The target is a ferroxidase from Nematocera.

Target sequence: MNPNDFIATSLIDSVTYETVCSDTLESLCDYFEEVIEETAALKHADVTYGDGVLTVKFGPPHGTYVINRQSPNRQIWLSSPTSGPKRYDFVPNKRTINEGYWLYRHDGMTLHQLLQQEISAIVGRKLDFFALPHSQPPKAD

Starting binder sequence: SKEEKIKELKEIIKELKKLIKKLEEAEKSGDEEKKKEVFKEVRKFLEKYYGLTFKAENAKIEDVIAWAKFLLKQAEKKLKKLQ

Folding the sequences together gives this model.
Amino acid sequence: MNPNDFIATSLIDSVTYETVCSDTLESLCDYFEEVIEETAALKHADVTYGDGVLTVKFGPPHGTYVINRQSPNRQIWLSSPTSGPKRYDFVPNKRTINEGYWLYRHDGMTLHQLLQQEISAIVGRKLDFFALPHSQPPKAD
Amino acid sequence: SKEEKIKELKEIIKELKKLIKKLEEAEKSGDEEKKKEVFKEVRKFLEKYYGLTFKAENAKIEDVIAWAKFLLKQAEKKLKKLQ
């Protein structure tokens, strides 16, 4: 393995980052709006998205989620009322580098896995965060 | 008002600097109980000024430190713009 190849394969460029980050945040915004609209108990919830910051206010007793772009680190940062702050790195797929998933290095869970678990608990039914772009590693075969 | 915003930002900056110092001390010591106590202080601060919270047992201290430093930087930037 060429040392330069190792460095190149560990990073995505800024254009790729901005694309996959925007795709992720926009799809999450759309899905949160859908979930809230379909959930009568969350009639006071609010979703706002602008300048790379997605804010989902569920209100008491659930709280507020903030999911935002962090371009200098090429990360997505999460503030969860359940899990606390987390910083996610993008892991590109080997065959398609502008596709991938957002990984939290400390527990190996993805952003979408965390949201699937926590938001499904809030709304009281199974959701489908895994249908969104950049949500899961490719299946091994 | 502008004056009220400046006063609140100064309080936020003062508290964030104190919390970051405590967080870094807890991280260095590796003391889980000290971390839990500092996380209680961080949650009170976040709830008061940002309307945010988290469960202490689920958060990693290095992520809490990074988030606190980000908030400090943002508060200092806002204060400088108002003065």

Nothing here was tested experimentally; all structures and effects on binding are model predictions.

## Variant 1: L52I and E62G

In the starting binder, the first reference, loop residue Leu52 rests on target Thr64, and Glu62 in helix 3 hydrogen-bonds to target His106. With both swapped, predicted binding is weaker. The model cannot place this variant reliably, so its contacts are unknown. Glycine removes the hydrogen-bonding side chain and may loosen the helix, but either swap could be responsible.

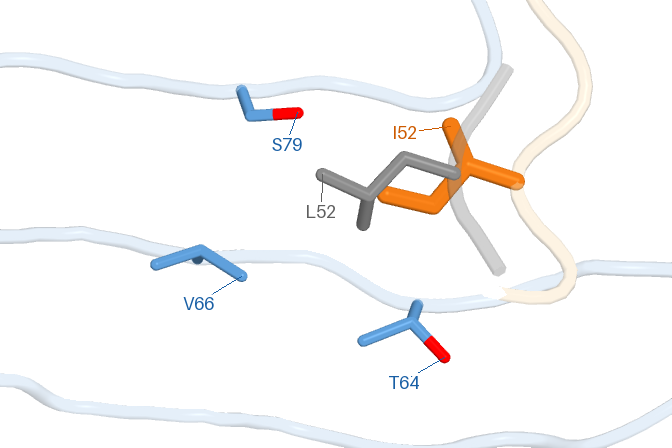
L52I near target Thr64, Val66 and Ser79, with the old side chain gray, the new one orange and target residues blue. These views use one predicted model apiece and draw its polar contacts as dashes; the text follows the consensus of the predictions, so the two can differ.

## Variant 2: A56S and K73E

Neither the binder's loop residue Ala56 nor Lys73 in helix 3 has a persistent target contact. The modelled interface improves greatly, and this pair becomes part of the reference. Ser56 lies against target Ser83 and forms a backbone hydrogen bond with Thr82, while Glu73 makes no lasting contact. Binder Lys55 gains a backbone bond to target Pro81 and Leu52 reaches target Val66, although binder Asn58 leaves Ser83. A better-seated binder loop may explain the gain, but the swaps are not tested separately.

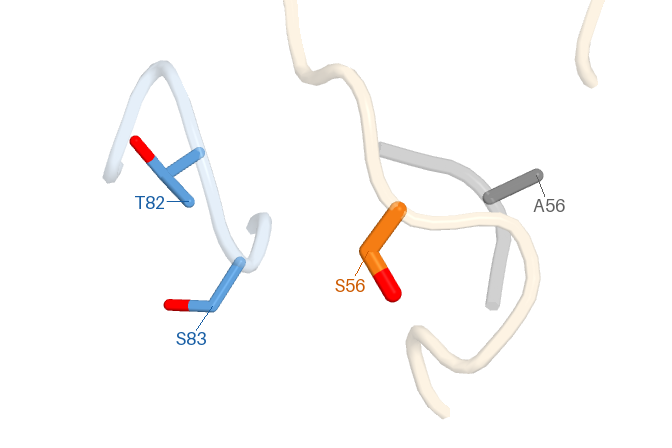
A56S beside target Thr82 and Ser83.

## Variant 3: F54Y and D63M

Binder Phe54, in the loop, covers target Gly84 and Pro85. Asp63, in helix 3, contacts target Pro85, forms a salt bridge with Arg87 and hydrogen-bonds to Tyr104. The variant is far less likely to bind, by the model, and has no dependable placement. Methionine cannot reproduce the carboxylate's polar interactions, a plausible cause, though the added hydroxyl at 54 may also matter.

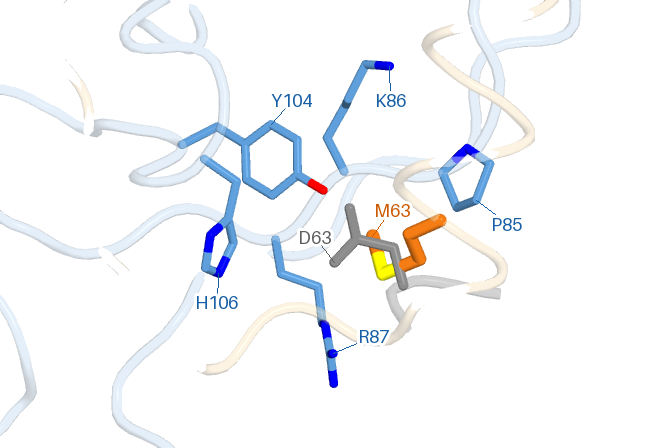
D63M with target Pro85, Lys86, Arg87, Tyr104 and His106.

## Variant 4: W67Y and F70Y

On binder helix 3, Trp67 sits against target Ser79 and Pro85, and Phe70 against target Gln70 and Trp77. The predicted effect is positive, so both tyrosines are carried forward. Each keeps its predecessor's partners, and binder Asp63 adds contact with target Lys86. Tyrosine offers a flat ring with a polar tip, which may suit this mixed polar and nonpolar strand surface.

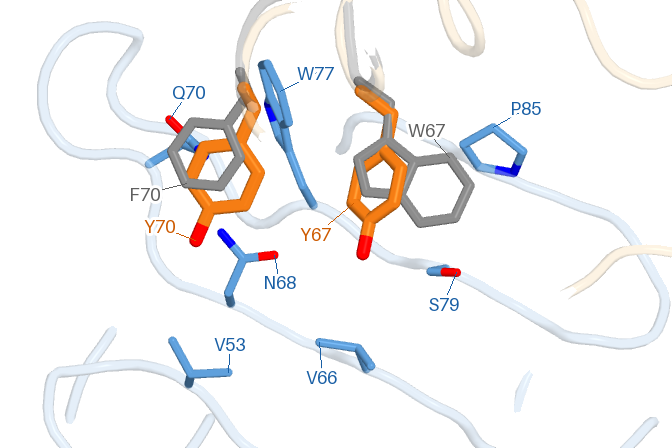
W67Y and F70Y near target Gln70, Trp77, Ser79 and Pro85.

## Variant 5: L16A and K60N

Binder Leu16, in helix 1, has no regular target contact, while loop residue Lys60 touches target His106. Predicted binding is stronger, and the variant becomes the reference. Asn60 stays against His106, Ala16 remains off the interface, and binder Glu62 loses its hydrogen bond to His106. These contacts do not explain the improvement.

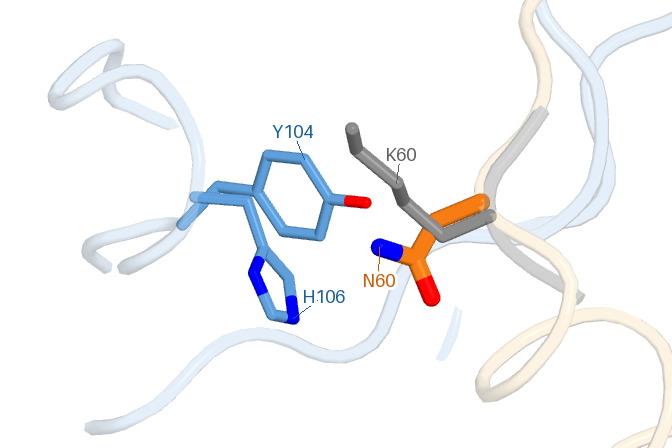
K60N beside target Tyr104 and His106.

## Variant 6: K55Q and Y67V

Binder Lys55 bonds through its backbone to target Pro81 and Thr82, and Tyr67 lies over target Ser79 and Pro85. Together, the swaps are expected to reduce affinity sharply. Gln55 preserves the backbone bonds, whereas Val67 touches Trp77 and Pro85 but not Ser79. Loss of the broad ring is the likelier cause, especially as valine also favors helices poorly.

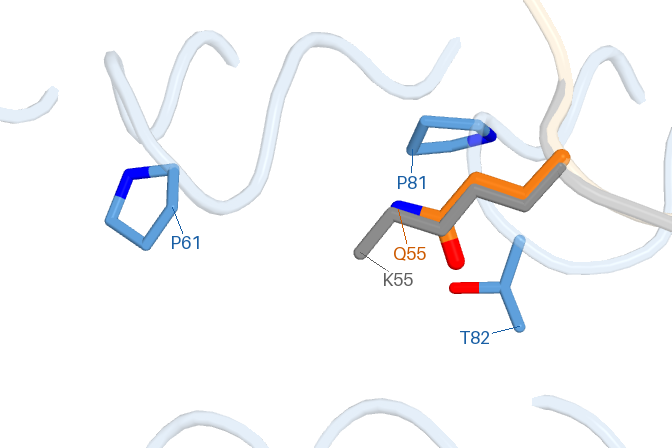
K55Q near target Pro61, Pro81 and Thr82.

## Variant 7: S56A and D63G

Binder Ser56 contacts target Thr82 and Ser83, while Asp63 engages target Pro85, Lys86, Arg87 and Tyr104. Predicted binding is much weaker, and no trustworthy complex emerges. The variant undoes a retained swap and removes the salt-bridging carboxylate. Since the starting binder docks with Ala56, suspicion falls mainly on Gly63.

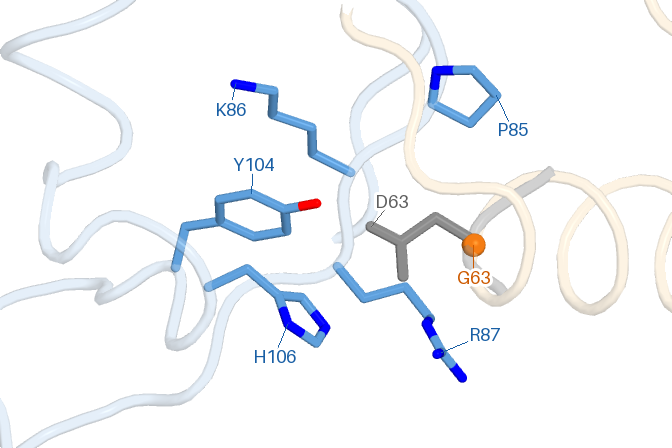
D63G, laid onto the earlier design's pose, near target Pro85, Arg87 and Tyr104.

## Variant 8: L52Y and A66L

Binder Leu52 meets target Thr64 and Val66, and Ala66 in helix 3 faces target Trp77 and Arg87. The modelled interface deteriorates markedly. Both larger residues keep these partners, but binder Lys55 loses its backbone bond to target Thr82. New contacts, binder Phe54 with target Pro81 and a salt bridge from binder Glu62 to Arg87, do not compensate. The extra bulk may shift the loop.

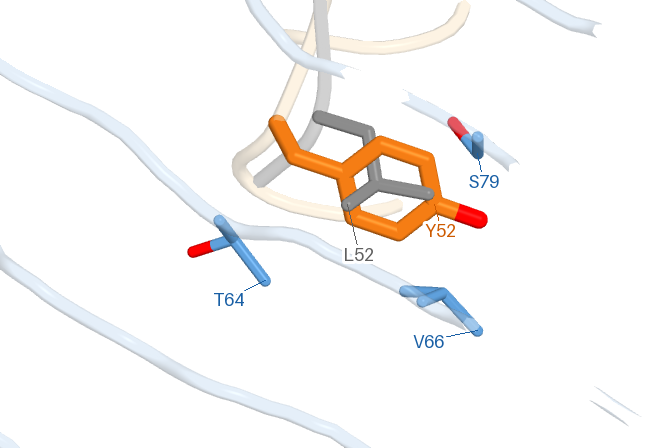
L52Y with target Thr64, Val66 and Ser79.

## Variant 9: L52F and K55P

In the binder loop, Leu52 contacts target Thr64 and Val66, and Lys55 bonds to the backbone of target Pro81 and Thr82. The predicted effect is strongly negative. Phe52 retains only Val66, Pro55 merely grazes target Gly84 and Pro85, and binder Ser56 loses Thr82 and Ser83, though binder Phe54 gains target Ser79. Proline lacks an amide hydrogen and restricts the backbone, so it probably disrupts the pairing of the loops.

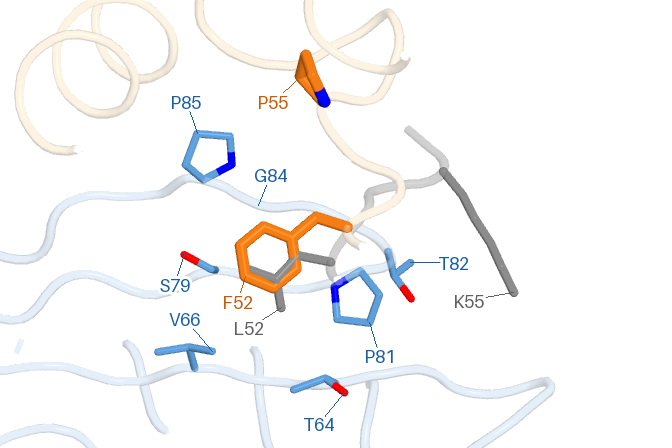
L52F and K55P near target Thr64, Val66, Pro81, Thr82, Gly84 and Pro85.

## Variant 10: F54V and N60L

Binder Phe54 rests on target Gly84 and Pro85, and Asn60 on target His106. By the model, this variant is much less likely to bind. Leu60 keeps His106, but Val54 only brushes target Ser80, Pro81 and Gly84. Binder Leu52, Lys55 and Asp63 lose target Val66, Thr82 and Lys86, respectively. Valine may be too short to replace a ring that steadies the surrounding interface.

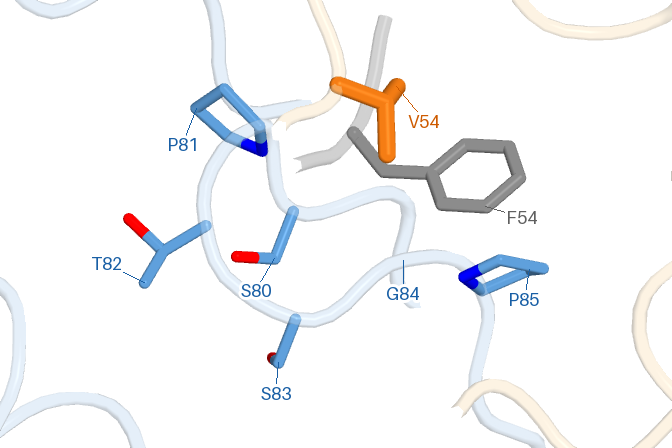
F54V beside target Ser80, Pro81, Gly84 and Pro85.

## Variant 11: Y67M and Y70V

Binder Tyr67 covers target Ser79 and Pro85, while Tyr70 covers target Gln70 and Trp77. A large drop in affinity is expected. Met67 keeps only Pro85, Val70 keeps only Trp77, and the backbone bond from binder Lys55 to target Thr82 disappears. Hydrophobicity alone seems insufficient, as neither replacement spans the surface as a ring does.

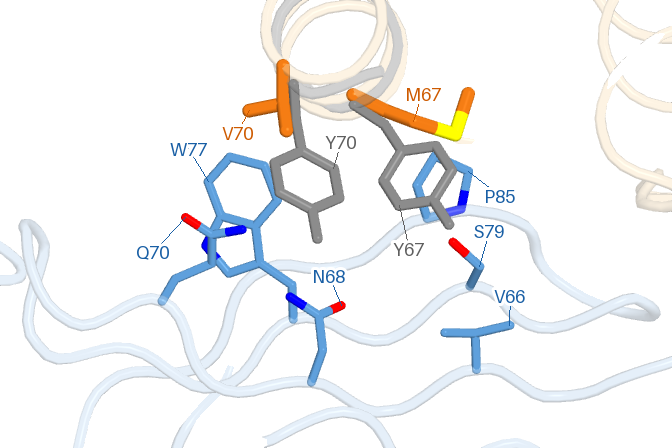
Y67M and Y70V near target Gln70, Trp77, Ser79 and Pro85.

## Variant 12: L52S and T53Y

Binder Leu52 lies on target Thr64 and Val66, and its neighbor Thr53 skims target Ser80 and Pro81. Predicted binding becomes far weaker. Ser52 hardly reaches Thr64, and Tyr53 makes only glancing contact with target Pro61, Ser80 and Pro81. The variant apparently gives up a nonpolar contact without finding a seat for the new ring.

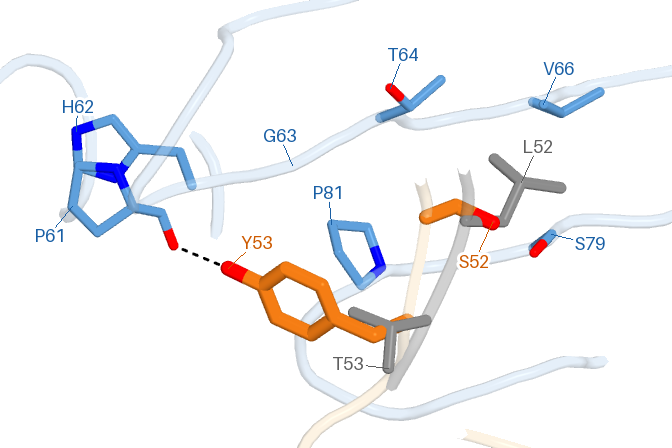
L52S and T53Y near target Pro61, Thr64, Val66 and Pro81.

## Variant 13: K2R and K18E

Binder Lys2 and Lys18, both in helix 1, have no sustained contact with the target. Predicted binding is essentially unchanged, and the reference stays. Arg2 and Glu18 are also off the interface, which probably explains why even a charge reversal is tolerated.

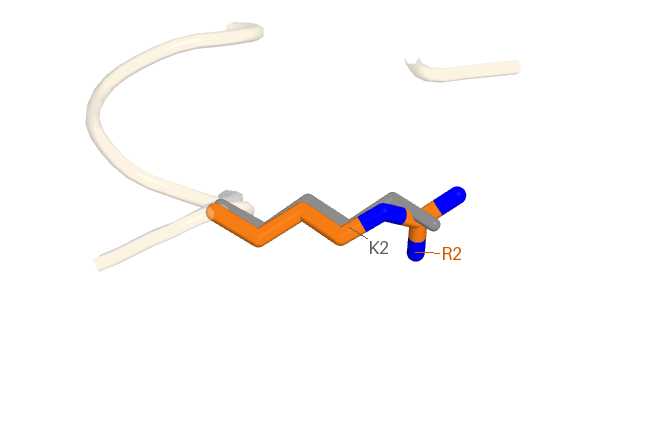
K2R, with no target residue close enough to be drawn.

## Variant 14: L52W and V64A

Binder Leu52 touches target Thr64 and Val66, and Val64 in helix 3 touches target Pro85. The modelled interface deteriorates substantially. Trp52 keeps the same partners, but Ala64 scarcely meets Pro85. Binder Phe54 gains target Pro81 while Lys55 loses its bond to target Thr82, as in variant 8. A displaced loop and thinner packing around Pro85 could both contribute.

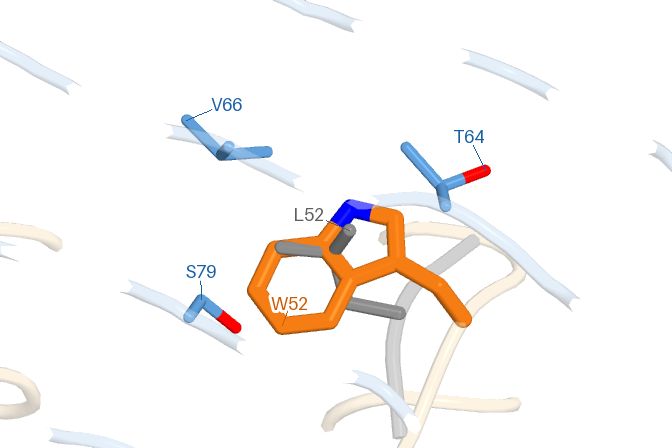
L52W with target Thr64, Val66 and Ser79.

## Variant 15: K55F and E62D

Binder Lys55 pairs with the backbone of target Pro81 and Thr82, whereas Glu62 only lightly contacts target Arg87 and His106. The variant is far less likely to bind, according to the model. Asp62 forms salt bridges with target Arg87 and Arg105 and hydrogen-bonds to His106, and binder Asn60 bonds to target Tyr104. Phe55, however, loses the backbone bonds, which suggests that loop pairing outweighs these added polar contacts.

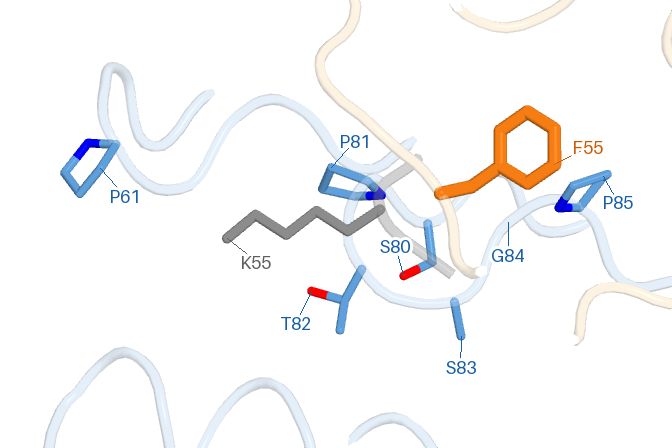
K55F beside the target segment from Ser80 to Pro85.

## Variant 16: L52Y and N60W

Binder Leu52 sits on target Thr64 and Val66, and Asn60 adjoins target His106. The predicted effect is large and negative. Tyr52 holds the same partners, Trp60 adds target Tyr104, and binder Glu62 regains its bond to His106. Once more, binder Phe54 gains target Pro81 as Lys55 loses Thr82. This recurrence suggests that a large ring at 52 nudges the loop out of position.

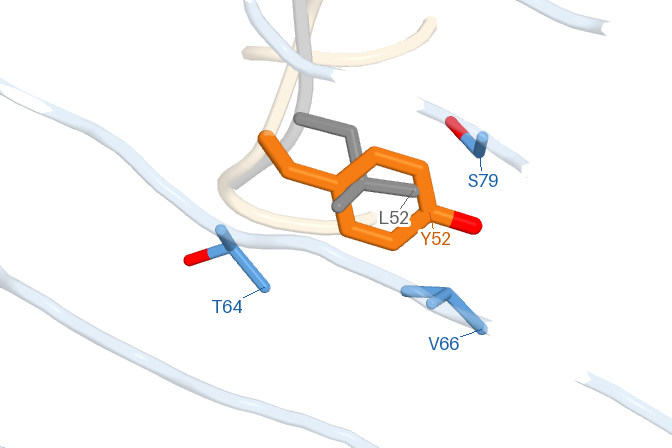
L52Y near target Thr64, Val66 and Ser79.

## Variant 17: D63L and Y67E

Binder Asp63 links to target Arg87 and Tyr104, and Tyr67 lies against target Ser79 and Pro85. These swaps are expected to reduce affinity severely, and the model finds no credible arrangement. Leucine cannot form the salt bridge, and glutamate would put a charge against the nonpolar proline ring; either could be damaging.

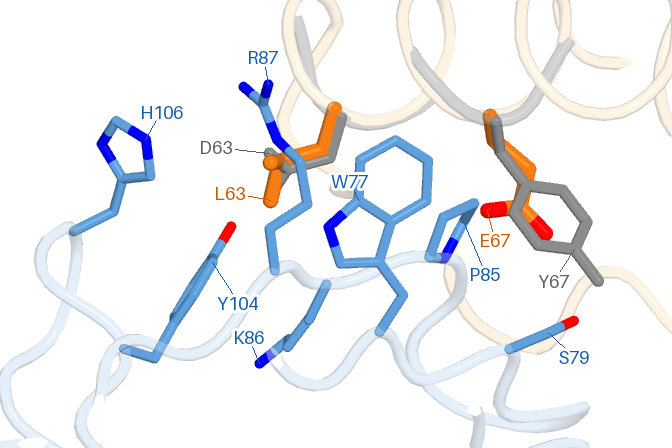
D63L and Y67E, laid onto the earlier design's pose, near target Ser79, Pro85, Arg87 and Tyr104.

## Variant 18: A66L and Y67S

Binder Ala66 contacts target Trp77 and Arg87, next to Tyr67 on target Ser79 and Pro85. Predicted binding is again much weaker. Leu66 keeps only Arg87, and Ser67 has just a marginal contact with Pro85. Binder Phe54 also loses Pro85, and Asp63 loses target Lys86. Removing the ring probably loosens this cluster, and leucine may crowd it.

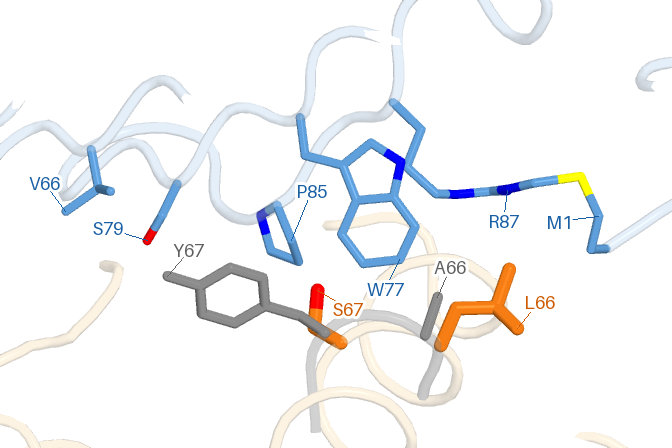
A66L and Y67S near target Trp77, Ser79, Pro85 and Arg87.

## Final design and target preferences

The best design is variant 5, which carries L16A, A56S, K60N, W67Y, F70Y and K73E. Its interface is modelled with confidence, and its predicted binding is much stronger than that of the starting binder.

Final binder sequence: SKEEKIKELKEIIKEAKKLIKKLEEAEKSGDEEKKKEVFKEVRKFLEKYYGLTFKSENANIEDVIAYAKYLLEQAEKKLKKLQ

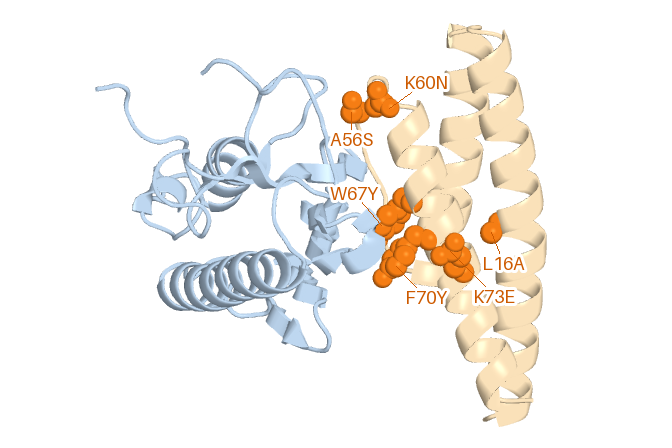
The final complex, with the target pale blue, the binder pale orange and side chains that differ from the start as orange spheres.

Because all swaps come in pairs, preferences at single positions are inferences. On binder helix 3, the predictions favor aspartate at 63, facing target Arg87 and Tyr104; every variant lacking it fails to dock reliably. They favor aromatic rings at 67 and 70, best as a pair of tyrosines, over target Ser79, Pro85, Gln70 and Trp77. Between these anchors, they favor valine at 64 against target Pro85 and a small alanine at 66.

In the binder loop, the predictions favor leucine at 52 on target Thr64 and Val66, phenylalanine at 54 on Gly84 and Pro85, and a compact asparagine at 60 beside His106. Lys55 and Ser56 supply backbone hydrogen bonds to the target's Pro81–Thr82 segment, bonds that glutamine at 55 also preserves. The swaps to avoid, by the model, are large rings or serine at 52, proline or phenylalanine at 55, extra bulk at 60 or 66, and any that remove the carboxylate at 63 or the rings at 54, 67 and 70.